# Design review: a minibinder against a MoaD/ThiS family protein

Target, a MoaD/ThiS family protein from Gammaproteobacteria (possibly one domain of it): MIPRPVEITVKLFATLRDFLPEDAKFHAFKVEVSADDSPQEVLDRFNVPRAMSHLVLLNGVYLSLTEREKALFRDGDTLSVWPPVAGG

Starting binder, 92 residues: DEEDELWSIISKKAKILGINLADVLEEAEDGSESIKEILKRKMKESKNYKKRKNKLDKLAEKAKDLLNKAGFDRLSTELGKAFIEVIKELRQ

The two are predicted to dock like this:
């Protein structure tokens, strides 16, 4: 049972595609989470290493390291994550 | 800290310009267009870049200072520089 449930879309890009569940479409999957969950807790749940959660956007807006630890989700939100890109 | 500051500046510039930063990065994923090319196209479509010159110039200077002071990964550097360059090019 999930208290205060909301549905979000999670998108994992570049090498993070390795962490997508089997039912993902392209880079994205929908998941039911608690409105009390933080973005970081959700990413941990899907085994995304914290070192690879480099750029995290909620509805296209950057989340700071502090904001990622806060309960910010609303129903229909999109969480998008990119890993660090090695030099160049 | 410095990385959060840089990305906060980038996100603020995107918001001022009416550009969804996630869309820019998602479109760049397949490599057919560079981040700079995508950003320039979206800025022209938004038509807000001319009205907010002073605010964008201040943010561009802050981003330049950060990029000069600290080492950032390739994505952060590329996107930070792209915003500066595109604003400069469209001002001309």
């Amino acid at each position: 049972m999930i208290p205060r449930p909301v549905e979000i879309t999670v998108k994992l890009f570049a090498t993070l595609r390795d962490f997508l569940p089997e039912d993902a479409k392209f880079h994205a999957f929908k998941v039911e989470v608690s409105a009390d969950d933080s973005p970081q807790e959700v990413l941990d749940r899907f085994n995304v290493p914290r070192a690879m959660s480099h750029l995290v956007l909620l509805n296209g807006v950057y989340l700071s390291l502090t904001e990622r630890e806060k309960a910010l989700f609303r129903d229909g939100d999109t969480l998008s994550v990119w890993p660090p890109v090695a030099g160049g | 800290d410095e990385e959060d500051e840089l990305w906060s500046i980038i996100s603020k510039k995107a918001k001022i310009l009416g550009i969804n930063l996630a869309d820019v990065l998602e479109e760049a994923e397949d490599g057919s267009e560079s981040i700079k090319e995508i950003l320039k196209r979206k800025m022209k479509e938004s038509k807000n870049y001319k009205k907010r010159k002073n605010k964008l110039d201040k943010l561009a200077e802050k981003a330049k200072d950060l990029l000069n002071k600290a080492g950032f990964d390739r994505l952060s550097t590329e996107l930070g520089k792209a915003f500066i360059e595109v604003i400069k090019e469209l001002r001309q």

The site centres on the target's strand residues L55, L57 and W82. Around them lie H54, a loop carrying Y62, S64 and L65, another carrying P84 and V85, and an edge formed by K11, F13 and H27. The binder's helix 1 runs past target H54 and Y62, helix 2 stretches from target L57 to F13, and the loop into helix 5 meets target V85. Every structure and binding outcome here is a computed prediction, not a measurement.

## Helix 1 and the K11 edge

The first mutant carries W7F in helix 1, where the binder's tryptophan rests on target L55 and Y62. Predicted affinity is much higher, and this mutant becomes the baseline, the design on which further substitutions are made. F7 keeps those partners and adds target H54, while binder D1 and D4 reach target L65. The smaller ring probably lets the helix sit more snugly.

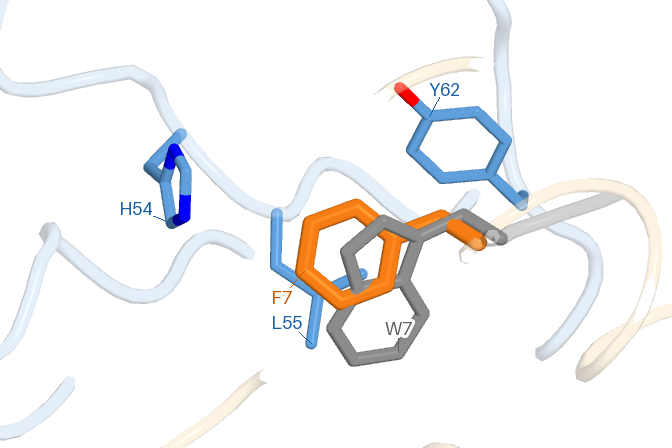
W7F beside target H54, L55 and Y62, with the old side chain in gray, the new one in orange and target residues in blue. These views use one predicted model apiece and draw its polar contacts as dashes; only those that persist from model to model count as bonds in the text.

E3R and E26Y replace glutamates: binder E3 hydrogen-bonds to target H54, and E26 forms a salt bridge with target K11 while touching F13. Predicted binding is greatly reduced. R3 loses the hydrogen bond and sits near the like charge of target R68, and Y26 touches target F13 and H27 without the salt bridge. Poorer charge matching at either position could be responsible.

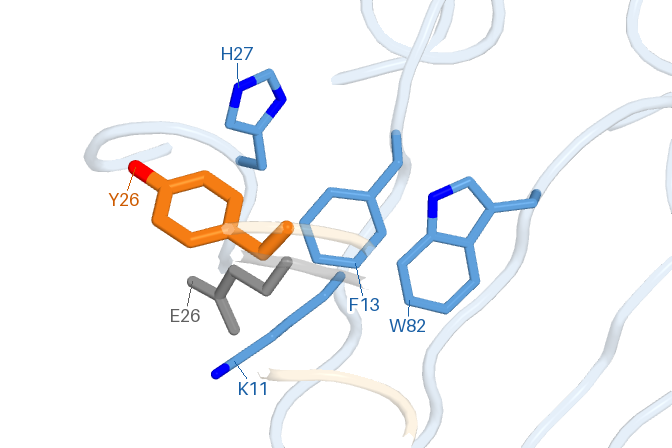
E26Y with target K11, F13, H27 and W82.

S8Q lengthens a helix 1 serine that only grazes target Y62. The substitution is predicted to be neutral and is not kept. Q8 lies against target Y62 and S64, but this extra contact appears to add little.

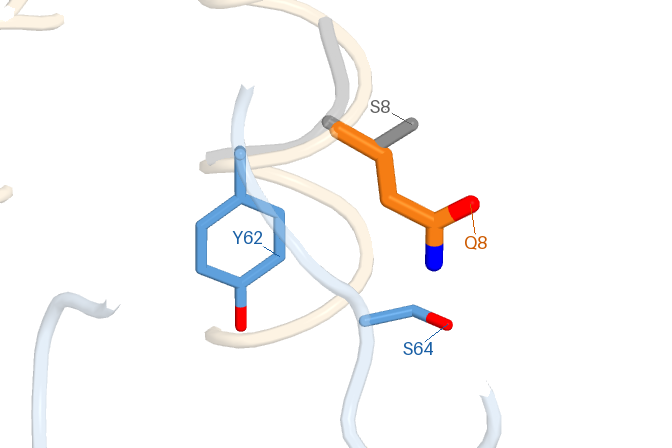
S8Q with target Y62 and S64.

## The loop into helix 5 and the nearby helices

D73W and S76N come together. Binder D73 hydrogen-bonds to target H54 and the V85 backbone, whereas S76, in helix 5, has no stable partner on the target. This mutant is a much poorer predicted binder. W73 leans on target H54 and P84 without those hydrogen bonds, and N76 stays out of contact. Position 73 is the likelier cause, though it is not tested alone.

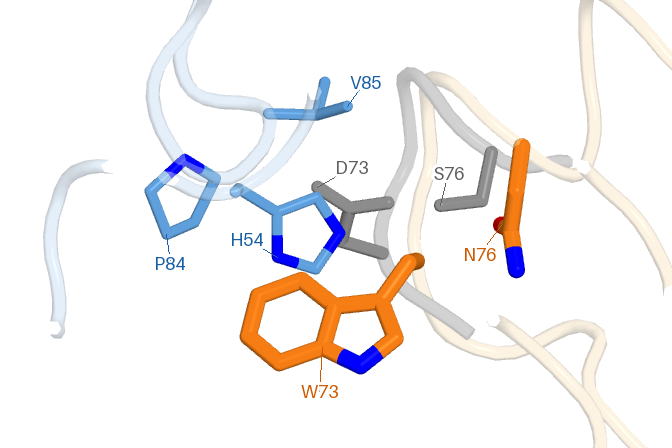
D73W and S76N with target H54, P84 and V85.

D73Y replaces the same aspartate, paired with N20Q at a binder loop residue that skims target N59 and G60. Predicted affinity is far lower. Y73 hardly reaches target V85, Q20 makes no lasting contact, and binder L21 comes off target L57. Both mutants at position 73 suggest that a bulky aromatic is a poor substitute for the small carboxylate.

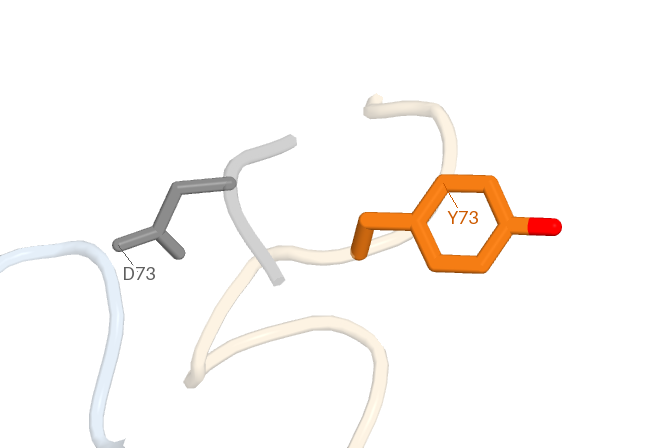
D73Y, with the old binder laid onto the new pose and no target residue close enough to draw.

The next mutant combines D4G and L79F. Binder D4 lies against target Y62, S64 and L65, hydrogen-bonding to Y62 and the L65 backbone; L79, in helix 5, just brushes target L55. The pair is predicted to be strongly deleterious. G4 retains only slight contact with target Y62, F79 finds no steady partner, and binder E3 and F7 stop packing against target H54. Glycine plausibly removes an anchor and loosens helix 1, although L79F may contribute.

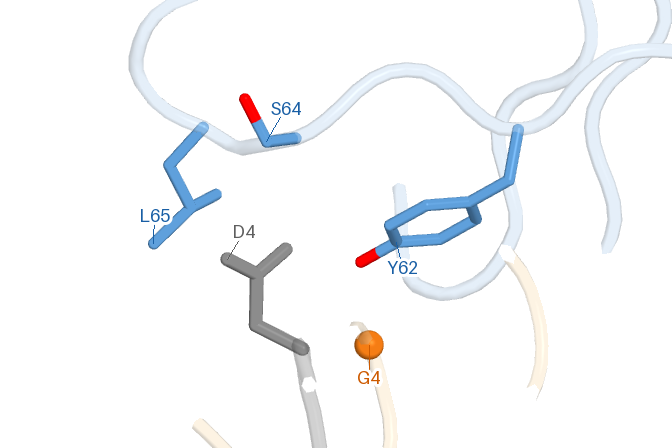
D4G with target Y62, S64 and L65.

L25F enlarges a helix 2 leucine seated on target L55 and W82, while R74K changes a loop arginine touching target V85. Predicted binding is sharply reduced. F25 keeps the same neighbours, and K74 adds a backbone hydrogen bond to target V85 and contact with G87, but binder E3 and F7 lose target H54. The larger ring may shift how the binder sits, though the effects cannot be separated.

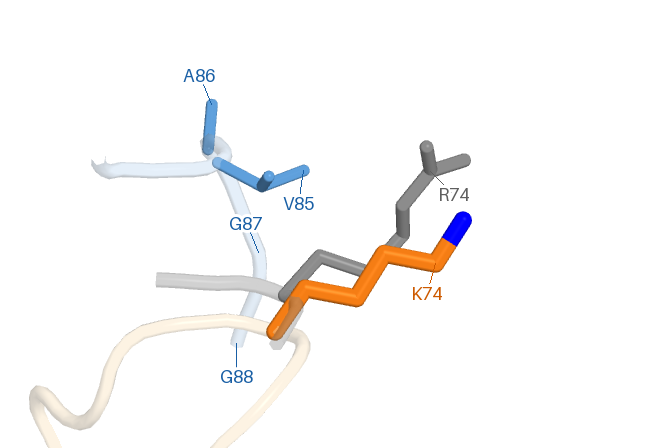
R74K with target V85, A86, G87 and G88.

## The rim and positions beyond it

D30E extends a helix 2 aspartate that has no consistent target contact in this baseline. Predicted binding is essentially unchanged, so D30 stays. E30 touches and hydrogen-bonds to target H27, an interaction that may be too exposed to water to matter much.

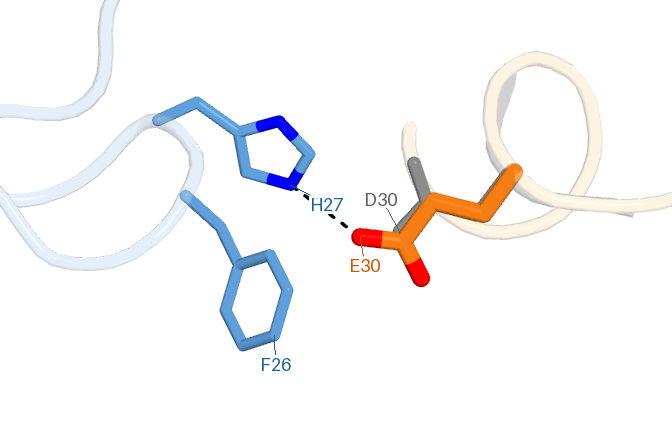
D30E with target F26 and H27.

E45K in helix 3 and E78S in helix 5 replace glutamates that make no steady contact with the target. Predicted binding is improved, and both substitutions join W7F in the baseline. Neither new residue engages the target, so contacts do not explain the gain. A less negative overall charge or an effect on the binder's fold is possible, and neither substitution can be credited alone.

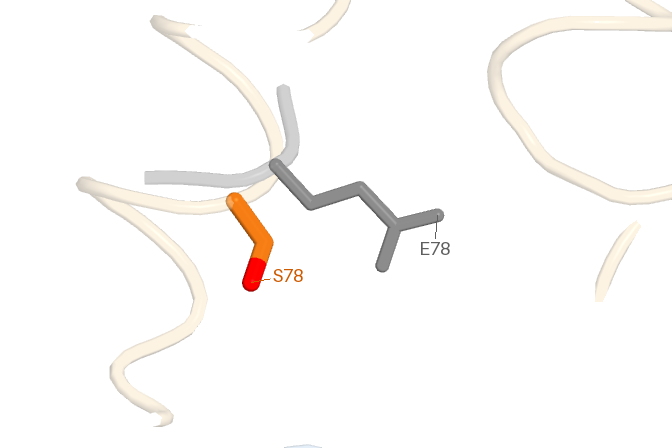
E78S, with no target residue close enough to draw.

## Polar contacts along helices 1 and 2

E3M and D4E alter the binder residues that hold target H54 and the Y62 to L65 stretch, respectively. Predicted affinity is lower than for the new baseline. M3 still touches target H54 but loses the hydrogen bond. E4 preserves its hydrogen bonds, yet neither it nor binder D1 packs against target L65. Polarity at position 3, length at position 4, or both may matter.

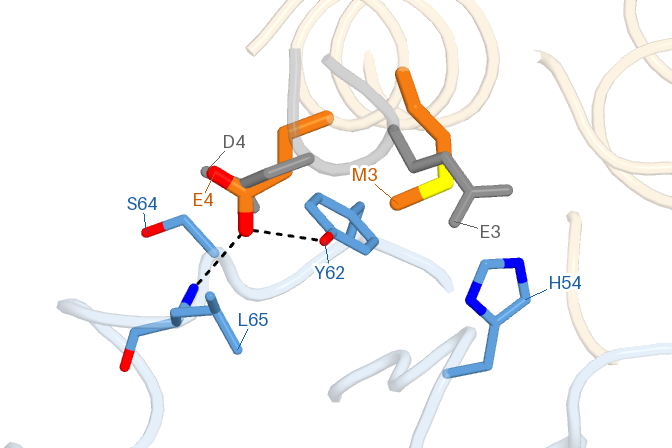
E3M and D4E with target H54, Y62, S64 and L65.

E29A trims a helix 2 glutamate that lies against target F13 and H27 and hydrogen-bonds to the A14 backbone. The result is a poorer predicted binder. A29 has no stable contact, and binder D30 loses the contacts with target F26 and H27 that it shows in the current baseline. The long acidic side chain seems to secure this end of the helix.

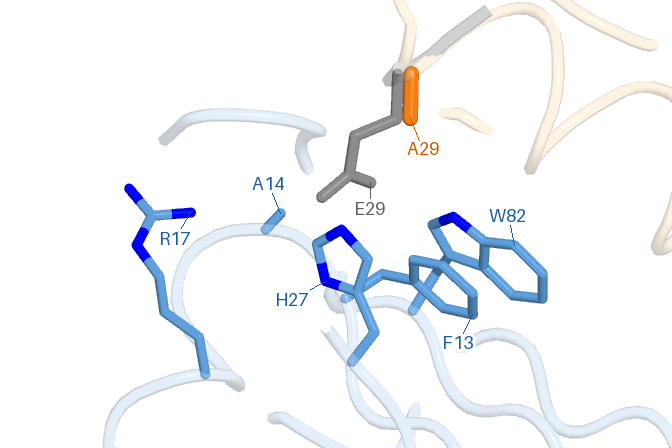
E29A with target F13, A14, R17, H27 and W82.

## The hydrophobic centre and its borders

F7H and L75D put polar groups at nonpolar positions. Binder F7 touches target H54, L55 and Y62; L75, in helix 5, covers target L55 and W82 and shares a backbone hydrogen bond with P84. Predicted affinity is much lower. H7 keeps target L55 and Y62 but loses H54, and D75 merely grazes target G87. The cost of burying a charge on a hydrophobic patch is a likely cause, with histidine perhaps adding to it.

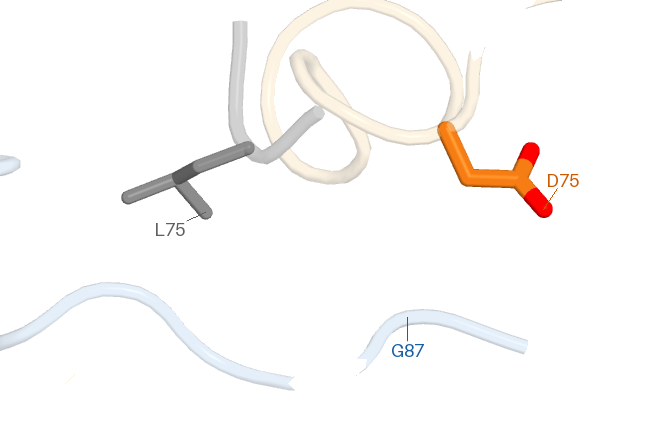
L75D near target G87, with the old binder laid onto the new pose.

L21F changes the helix 2 leucine that rests on target L57. On its own, it is predicted to be highly deleterious. F21 makes a backbone hydrogen bond with target G60 but gives up L57, and binder E3 separates from target H54. The ring probably fits the leucine's space poorly and displaces the binder.

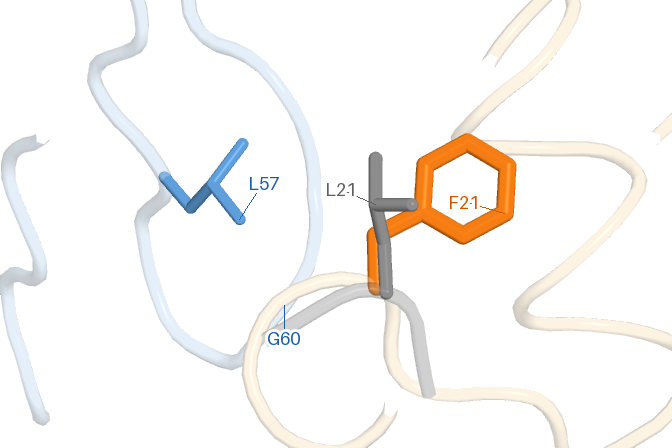
L21F with target L57 and G60.

D1N removes the side-chain charge from the binder's first residue, which touches target L65. Predicted affinity is about the same, and the baseline keeps D1. N1 makes the same contact, suggesting that the charge is dispensable. Binder D30 lets go of target F26 and H27 at no evident cost.

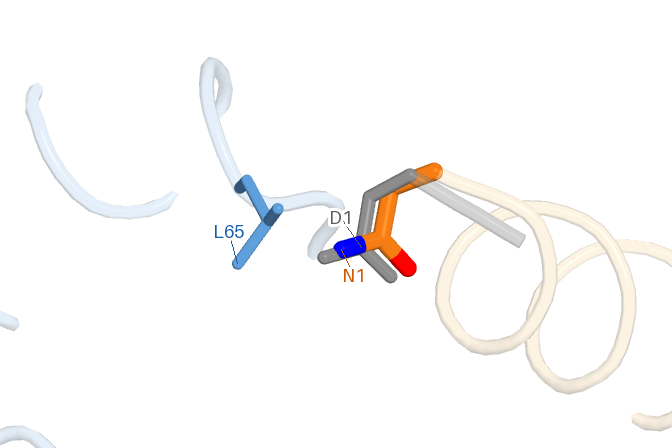
D1N with target L65.

F7W restores tryptophan where the binder's phenylalanine meets target H54, L55 and Y62. It comes with A22D, at a helix 2 alanine in marginal contact with target L57, G60, S80 and W82. Predicted binding is greatly reduced. W7 loses target H54, while D22 hydrogen-bonds to target S80. Undoing W7F could account for the drop, leaving the aspartate's own effect uncertain.

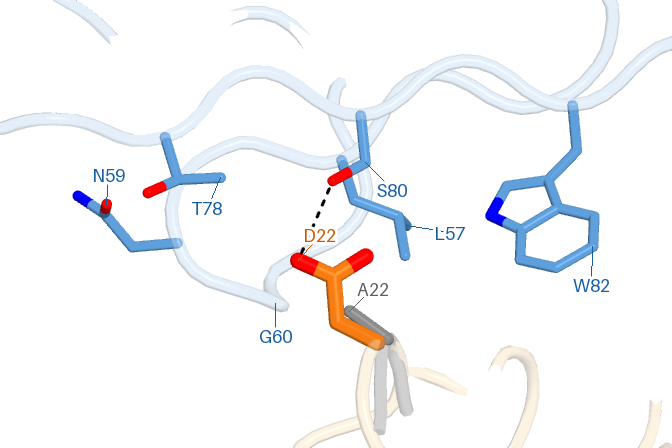
A22D with target L57, N59, G60, T78, S80 and W82.

E26V and E29R remove the helix 2 acids that flank target F13 and bond to K11 and the A14 backbone, respectively. This mutant is a far poorer predicted binder. Both new residues touch target F13, and R29 hydrogen-bonds to target H27, but the salt bridge and backbone bond are gone. As with the earlier substitutions here, this edge appears to prefer carboxylates.

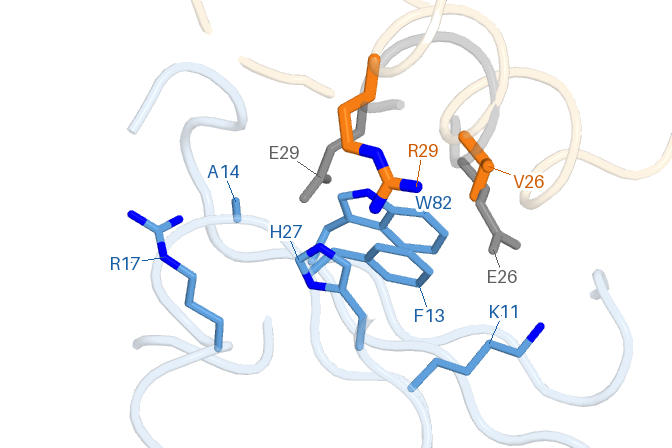
E26V and E29R with target K11, F13, A14, R17, H27 and W82.

F7W is next paired with R74F, replacing the ring against target H54, L55 and Y62 and an arginine that now only skims target H54 and P84. Together they are predicted to be strongly deleterious. F74 settles on target V85, but W7 again misses target H54, and helix 1 loses contacts with target L65. Tryptophan is the likely liability, while the part played by F74 is unresolved.

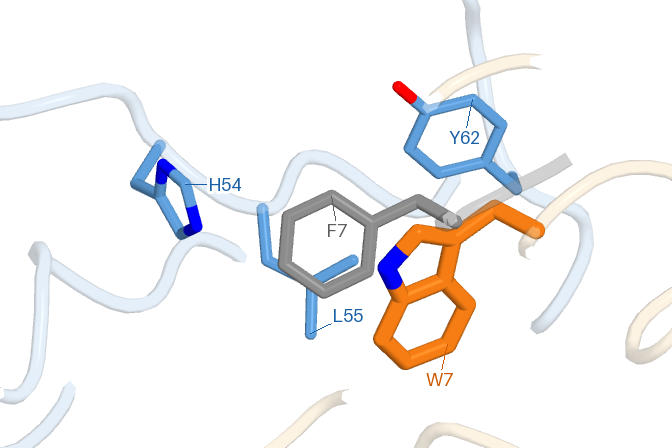
F7W with target H54, L55 and Y62.

E3L and A22L put leucines in place of the glutamate bonded to target H54 and the alanine at the fringe of target L57 and W82. Predicted affinity is far lower. L3 touches target H54 without a hydrogen bond, and L22 gains packing against target F13 and W82. The missing polar bond, crowding at position 22, or both may outweigh the added hydrophobic contact.

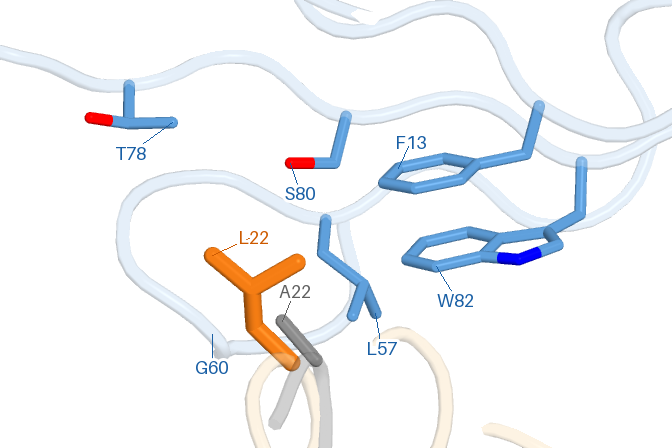
A22L with target F13, L57, G60, T78, S80 and W82.

## The interface as a whole

The best design carries W7F, E45K and E78S, and its predicted affinity is much higher than that of the starting binder.

Final sequence: DEEDELFSIISKKAKILGINLADVLEEAEDGSESIKEILKRKMKKSKNYKKRKNKLDKLAEKAKDLLNKAGFDRLSTSLGKAFIEVIKELRQ

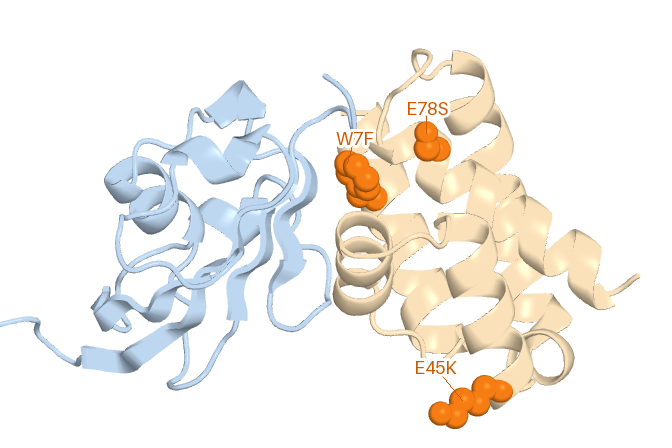
The final complex, with the target in pale blue, the binder in pale orange and side chains that differ from the start as orange spheres.

The predictions favor a closely fitted hydrophobic centre. Binder position 7 does best with phenylalanine against target H54, L55 and Y62, and leucines at binder positions 21, 25 and 75 cover target L57, W82 and L55. Single substitutions support the choices at 7 and 21, while the evidence at 25 and 75 comes from pairs.

Around that centre, the models favor acidic binder residues: E3 for target H54, D4 for target Y62 and L65, E26 for target K11, and E29 for the target's A14 backbone. Of these, only E29 is tested alone. They also favor retaining binder A22 and D73, more tentatively, and K45 with S78 as a pair. Binder positions 1, 8 and 30 tolerate the polar substitutions tried.

The changes to avoid, on these predictions, are extra bulk at binder positions 7 and 21 and probably 25 and 73, a charge at 75, glycine at 4, and loss of the anchoring carboxylates. An added contact alone is a poor guide to higher predicted affinity.